Biochemist: The target is a cation-binding protein from an unclassified Sphingobium, possibly just one domain of it: MDMGELRRQHEEISLTARQLSQAVAETCQPSGVGRLRWQLARQLMTHLALEDRLLYPTLSRSADAQTRDLAAALQRDTGALAKRFGAYMTRWSDDRIAREWSAYCADTRLILKALTERIEREDRMLYRPTHSPSTRELPLARPA

The starting design is a 64-residue minibinder: MDEELGFYIIKKWKFIYRASPGGNEKVLDQIFDSVKDDFVDYGLFDPSDSDEEKKEKLKKLLLA

Co-folded model of the target and the binder:
Amino acid sequence: MDMGELRRQHEEISLTARQLSQAVAETCQPSGVGRLRWQLARQLMTHLALEDRLLYPTLSRSADAQTRDLAAALQRDTGALAKRFGAYMTRWSDDRIAREWSAYCADTRLILKALTERIEREDRMLYRPTHSPSTRELPLARPA
Amino acid sequence: MDEELGFYIIKKWKFIYRASPGGNEKVLDQIFDSVKDDFVDYGLFDPSDSDEEKKEKLKKLLLA
Repeated sequence: MDMGELRRQHEEISLTARQLSQAVAETCQPSGVGRLRWQLARQLMTHLALEDRLLYPTLSRSADAQTRDLAAALQRDTGALAKRFGAYMTRWSDDRIAREWSAYCADTRLILKALTERIEREDRMLYRPTHSPSTRELPLARPA
Repeated sequence: MDEELGFYIIKKWKFIYRASPGGNEKVLDQIFDSVKDDFVDYGLFDPSDSDEEKKEKLKKLLLA
């Protein structure tokens, strides 16, 4: 497991989310909104898949019960976020965004707030103050 | 080749694809553009298949 890759993906998602947030601060729809929202969708779906495939199984095999409980909580929160983001994407076609720009901006601000809060929470949970800075790997994982 | 990661990615996209009303073609195109190169690398797409053939396989995976 490469924790550095998960952090890089958080930084990518945060950058794209900031760009989309700036776009929806405009009174009129700027160019690139479709590109940005689909770029964010791609980044997020890949990231959540990587977490489900690698991160949560590793944490769930920990001998430490607190770590297993963390994995379950993170996985539940990730599932809810994925579902909410999916609903947001299916609600908003390019044509609807153009017709209902103000409503799109409001929904987008809400989903970006939820996404950002989730990333910040995950970062805090994964970088607990009592641990030395790790290099590029998680602590030794238990063999399956 | 990490074919399993590809199936996890498909699982995340299934909700968006299946919930899209009336015409999943635009959504399918967006998902395909997102995964087309990665799925060759993961072994889910045959590099010799056309984009149309790959997209049809993706559609079947999203509906499975």

How does it sit?

Structural biologist: Every structure here, and every gain, loss or tie, is a computational estimate rather than a measurement. The binder's first helix lies against the target's helices. Its D2 and E4 form salt bridges with target R53, and its K12 with target D52. Binder L5, Y8 and I9 surround target A49, while binder W13 meets target W38, A41, R42 and M45. Binder F15, I16 and A19 cover the target's G86 to T90 stretch, and the second helix rests on target W38 and R42.

Biochemist: Is the binder mutation K26->R expected to enhance or reduce affinity?

Structural biologist: It is expected to do neither, so the start remains our reference, the best design so far. The lysine only grazes target D94, and arginine finds no lasting partner.

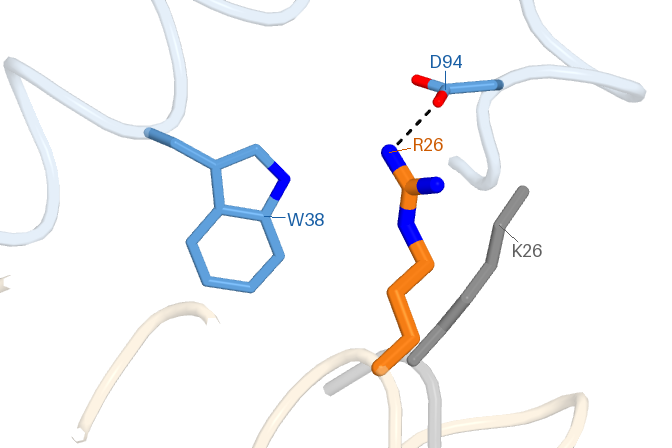
K26->R near target W38 and D94, with the old side chain gray, the new one orange and target residues blue. Here and below, any dashes link polar atoms that lie close in one sampled model; the text counts only contacts that most of the models share.

Biochemist: Can K12->Y be regarded as beneficial for engaging the target?

Structural biologist: Yes, it is predicted to help, and it becomes the reference. Tyrosine keeps lysine's contacts with target M45, L48 and A49, adds T78 and A82, and hydrogen-bonds to D52. Binder K11 takes over the salt bridge to that aspartate. The ring probably fills this site better while still offering a polar partner.

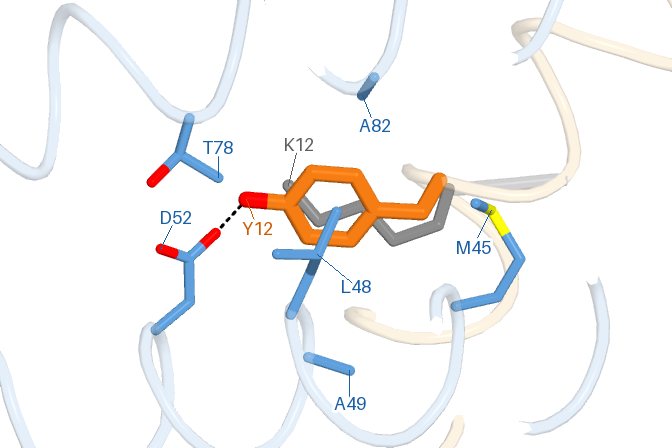
K12->Y among target M45, L48, A49, D52, T78 and A82.

Biochemist: Characterise the binding outcome of S20->A.

Structural biologist: Predicted binding is unchanged, so serine stays. Either side chain in this binder loop merely brushes target T90.

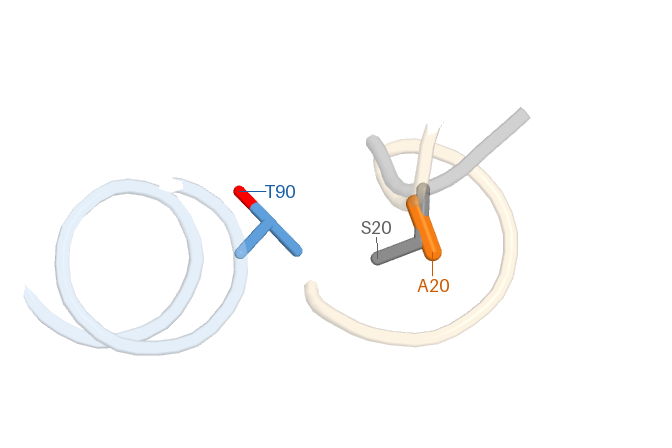
S20->A beside target T90.

Biochemist: How would you describe the impact of Y8->P + I16->L + S34->H?

Structural biologist: Negative, by prediction, so we drop it. Proline keeps target A49 but loses the tyrosine's contacts with D52 and R53, and binder E4 loses its salt bridge. Leucine touches more of the target than isoleucine does, and histidine meets target W38, with a backbone hydrogen bond to R42. Proline may disturb the first helix, but its effect isn't isolated.

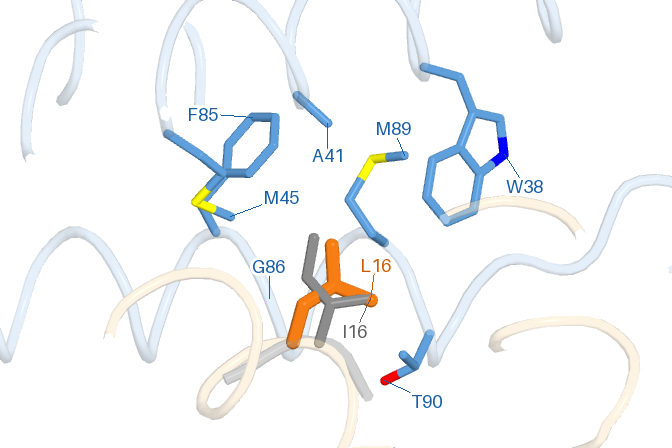
I16->L with target W38, M45, G86, M89 and T90 among its neighbours.

Biochemist: Does the F15->M variant weaken or strengthen the association?

Structural biologist: Neither, as modelled, and the reference stands. Phenylalanine lies against target A82 and K83, methionine against A82 alone, suggesting that the K83 contact adds little.

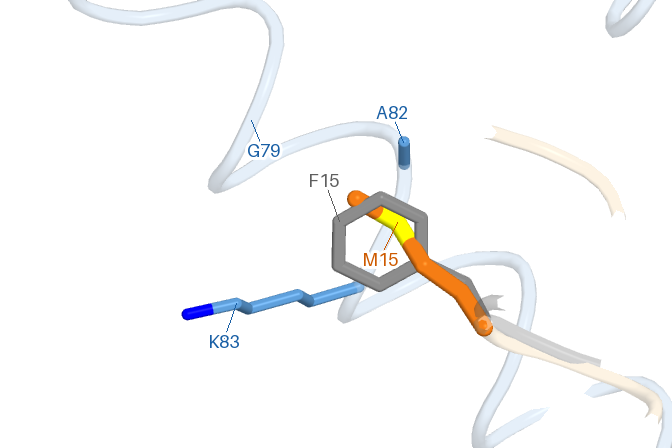
F15->M near target G79, A82 and K83.

Biochemist: Is Y12->R expected to raise or lower affinity?

Structural biologist: It is expected to lower it, so tyrosine stays. Arginine takes the salt bridge with target D52 from binder K11 and gives up target T78 and A82. It resembles the original lysine, and charge apparently cannot replace the ring's packing.

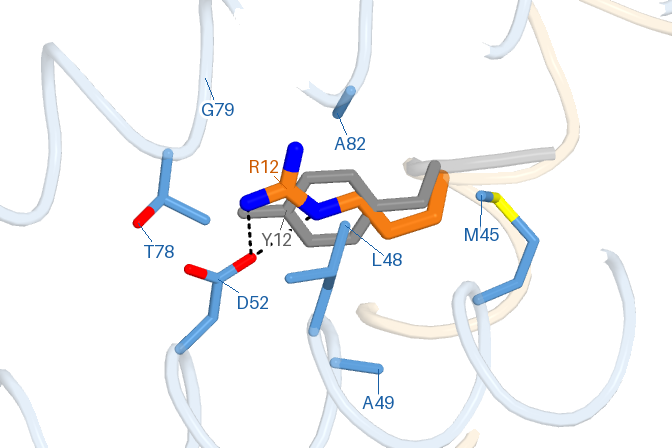
Y12->R with nearby target residues including D52, T78 and A82.

Biochemist: Can Y12->L be considered beneficial?

Structural biologist: No, it is predicted to be strongly detrimental and is discarded. No reliable bound arrangement emerges, so there are no new contacts to interpret. Leucine lacks tyrosine's reach, ring and hydroxyl, and I infer that hydrophobicity alone is insufficient.

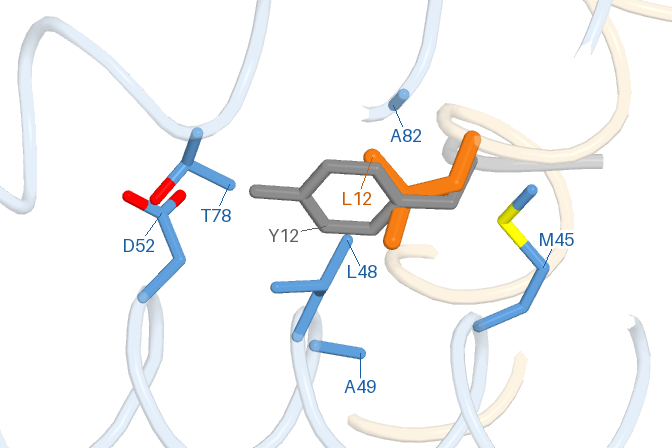
Y12->L with target M45, L48, A49, D52, T78 and A82.

Biochemist: Characterise the outcome of V27->I.

Structural biologist: Computed binding is about the same, and the reference holds. Both residues lean on target W38, and the extra carbon finds no new partner.

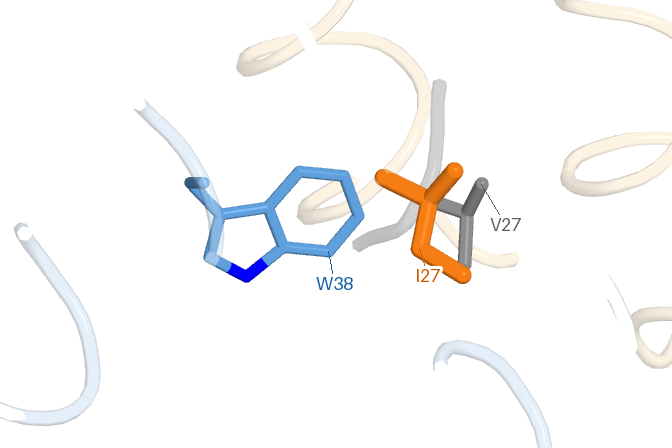
V27->I beside target W38.

Biochemist: What impact does S34->T have on binding?

Structural biologist: Positive, the prediction says, making this the new reference. Threonine rests on target R42 just as serine does. Elsewhere, binder I16 gains target M45 and F85, and binder V27 gains target T90. The added methyl may subtly change how the helices settle, though the local contact doesn't explain the gain.

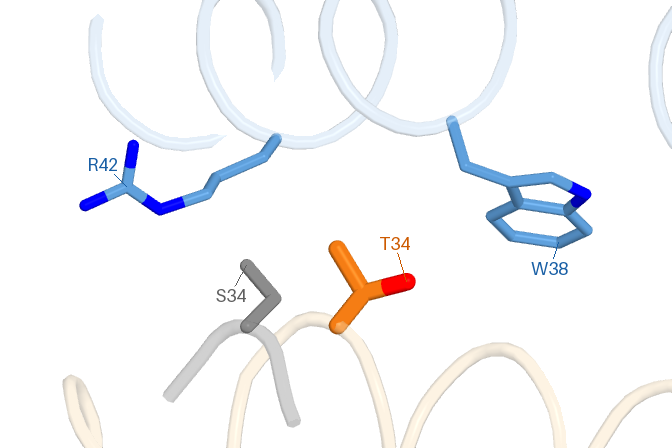
S34->T near target W38 and R42.

Biochemist: Does K11->H + D38->E + Y42->S weaken or strengthen the association?

Structural biologist: It is predicted to do neither and isn't kept. Histidine loses the salt bridge to target D52. Binder position 38 trades a salt bridge with target R42 for a hydrogen bond to T46, and serine loses the tyrosine's faint touch on that threonine. These bridges seem dispensable, although opposing effects could cancel.

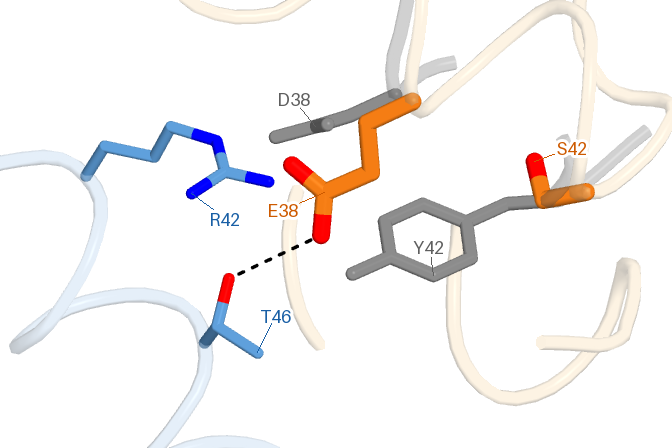
D38->E + Y42->S near target R42 and T46.

Biochemist: Should we expect W13->F to enhance or reduce affinity?

Structural biologist: Neither is expected, so tryptophan stays. The smaller ring keeps target M45 but loses W38, A41 and R42, while binder I9 gains target T46. The contacts don't explain why so much lost packing is tolerated.

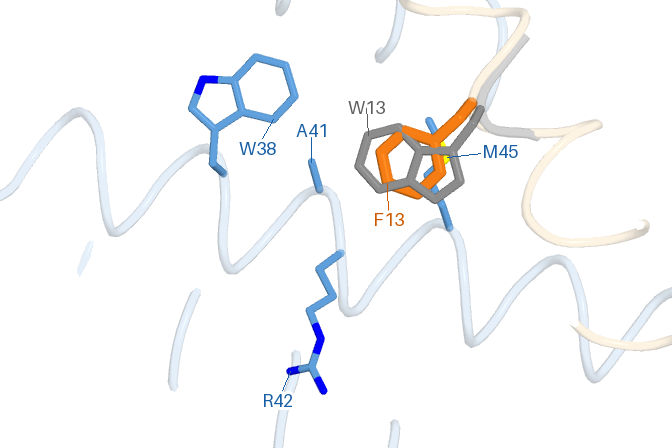
W13->F among target W38, A41, R42 and M45.

Biochemist: Is E4->L + Y12->F + Y42->D beneficial for engagement?

Structural biologist: No, predicted binding is far worse, and the variant is dropped. The binder shifts, and phenylalanine sits against target A41, M45 and G86, without the hydrogen bond to D52. Binder Y8 and K11 also lose that aspartate. Leucine touches target R53 but cannot form glutamate's salt bridge, and binder D42 has no stable contact. The missing hydroxyl is a plausible cause, but any of the mutations could contribute.

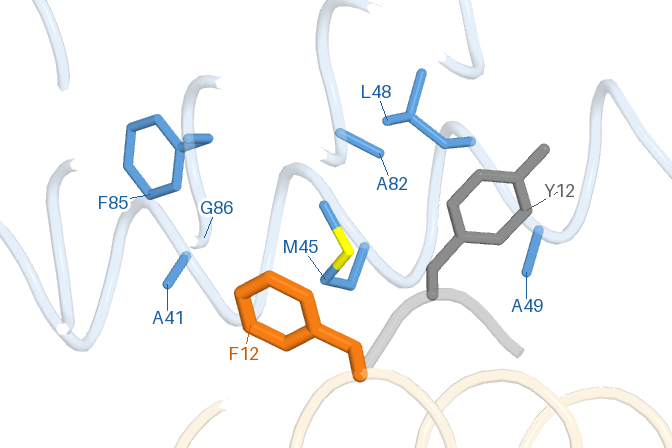
Y12->F with nearby target residues including A41, M45 and G86.

Biochemist: Characterise S20->A now that the reference carries T34.

Structural biologist: Modelled binding is unchanged, and the reference stays. Alanine sits more fully against target T90 than serine does, and binder Y42 gains a hydrogen bond to target T46, without evident benefit.

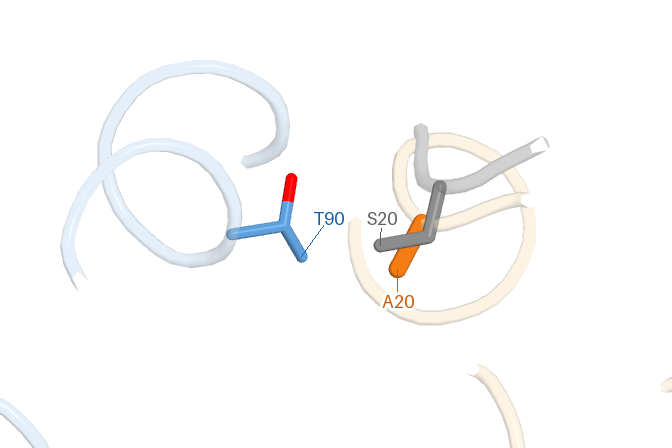
S20->A next to target T90.

Biochemist: How would you describe the impact of Y8->K + V27->I + V35->A?

Structural biologist: Positive, as computed, and all three enter the reference. Lysine keeps target A49 and R53 but loses the tyrosine's contact with D52. Binder position 27 moves from target T90 to W38, which binder T34 now touches too, and binder I9 gains target T46. Neither residue at binder position 35 makes a persistent contact. V27->I alone is neutral on an earlier reference, so I can't credit any single mutation.

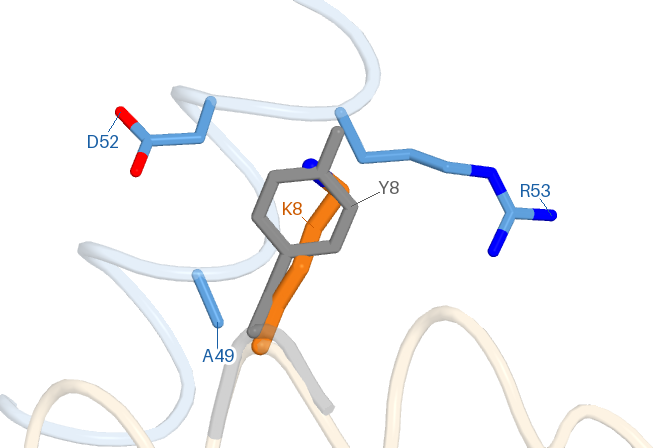
Y8->K near target A49, D52 and R53.

Biochemist: Does A19->Y + S20->R + D38->R strengthen or weaken the association?

Structural biologist: It is predicted to weaken it greatly, so none is kept. Tyrosine loses alanine's contact with target T90, which binder R20 only skims. Binder position 38 abandons its salt bridge with target R42 and lies against T46. Reversing the charge near that arginine could hurt, as could the bulk at binder position 19, but their effects aren't separated.

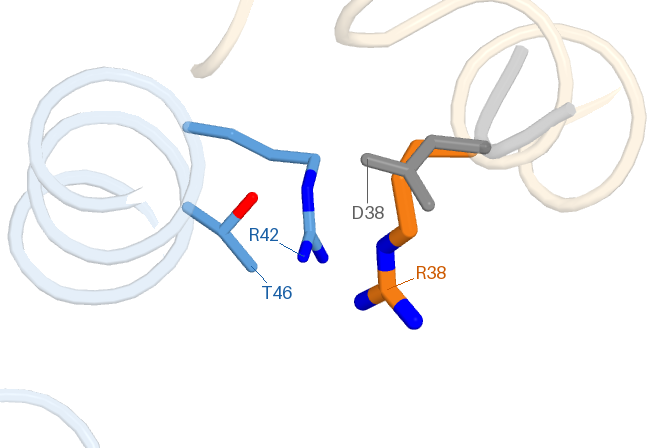
D38->R near target R42 and T46.

Biochemist: On this reference, is S20->A expected to enhance or reduce affinity?

Structural biologist: Again it is expected to do neither, and serine remains. A glancing touch on target T90 becomes firmer packing, apparently too peripheral to matter.

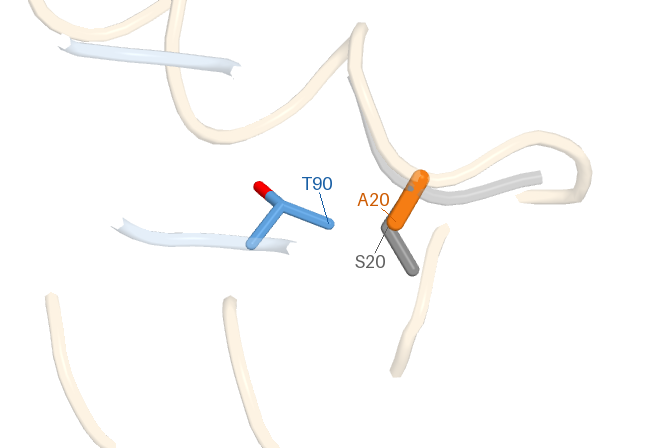
S20->A alongside target T90.

Biochemist: Can L5->K be regarded as beneficial?

Structural biologist: No, it is predicted to be detrimental, so leucine stays. Lysine gives up packing against target A49 and L50 and brings its positive charge beside R53. Lost hydrophobic contact and repulsion probably both contribute.

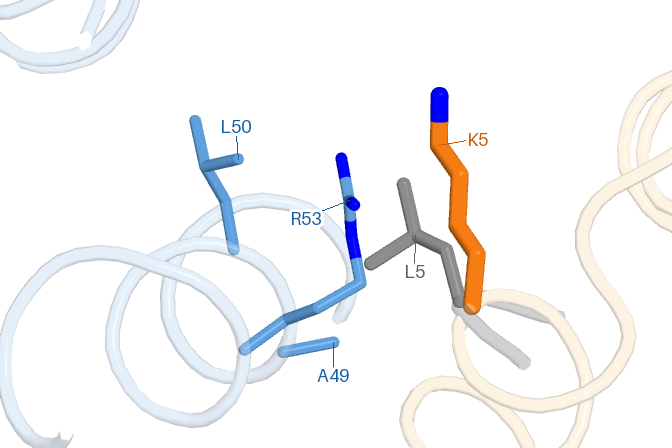
L5->K near target A49, L50 and R53.

Biochemist: Which design comes out best overall?

Structural biologist: The one carrying Y8->K + K12->Y + V27->I + S34->T + V35->A. Its interface is modelled with confidence, and it is predicted to bind far better than the start: MDEELGFKIIKYWKFIYRASPGGNEKILDQIFDTAKDDFVDYGLFDPSDSDEEKKEKLKKLLLA

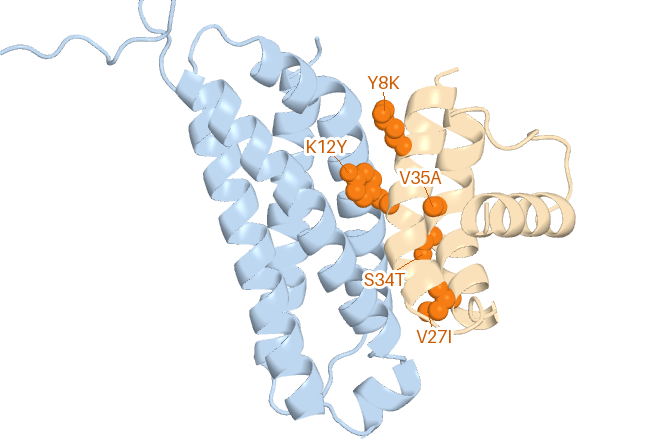
The final complex, with the target pale blue, the binder pale orange and side chains that differ from the start as orange spheres.

Biochemist: So what does this target want from a binder?

Structural biologist: Most clearly, the predictions favour tyrosine at binder position 12, combining broad packing across target M45, L48, A49, T78 and A82 with a hydrogen bond to D52. They also favour hydrophobic leucine at binder position 5, against target A49 and L50, and threonine over serine at 34, beside target W38 and R42.

Binder I9, W13, F15, I16, A19 and I27 supply the surrounding nonpolar surface, with phenylalanine tolerated at 13 and methionine at 15. Binder D2, K11 and D38 complement the charges of target R53, D52 and R42, though not every bridge appears essential. The mutations tried at binder positions 20 and 26 offer little.

The predictions argue against lysine, arginine and especially leucine at binder position 12, and against lysine at 5. More tentatively, because they appear only in combinations, they disfavour proline at 8, phenylalanine at 12, a bulky residue at 19 and a positive charge at 38.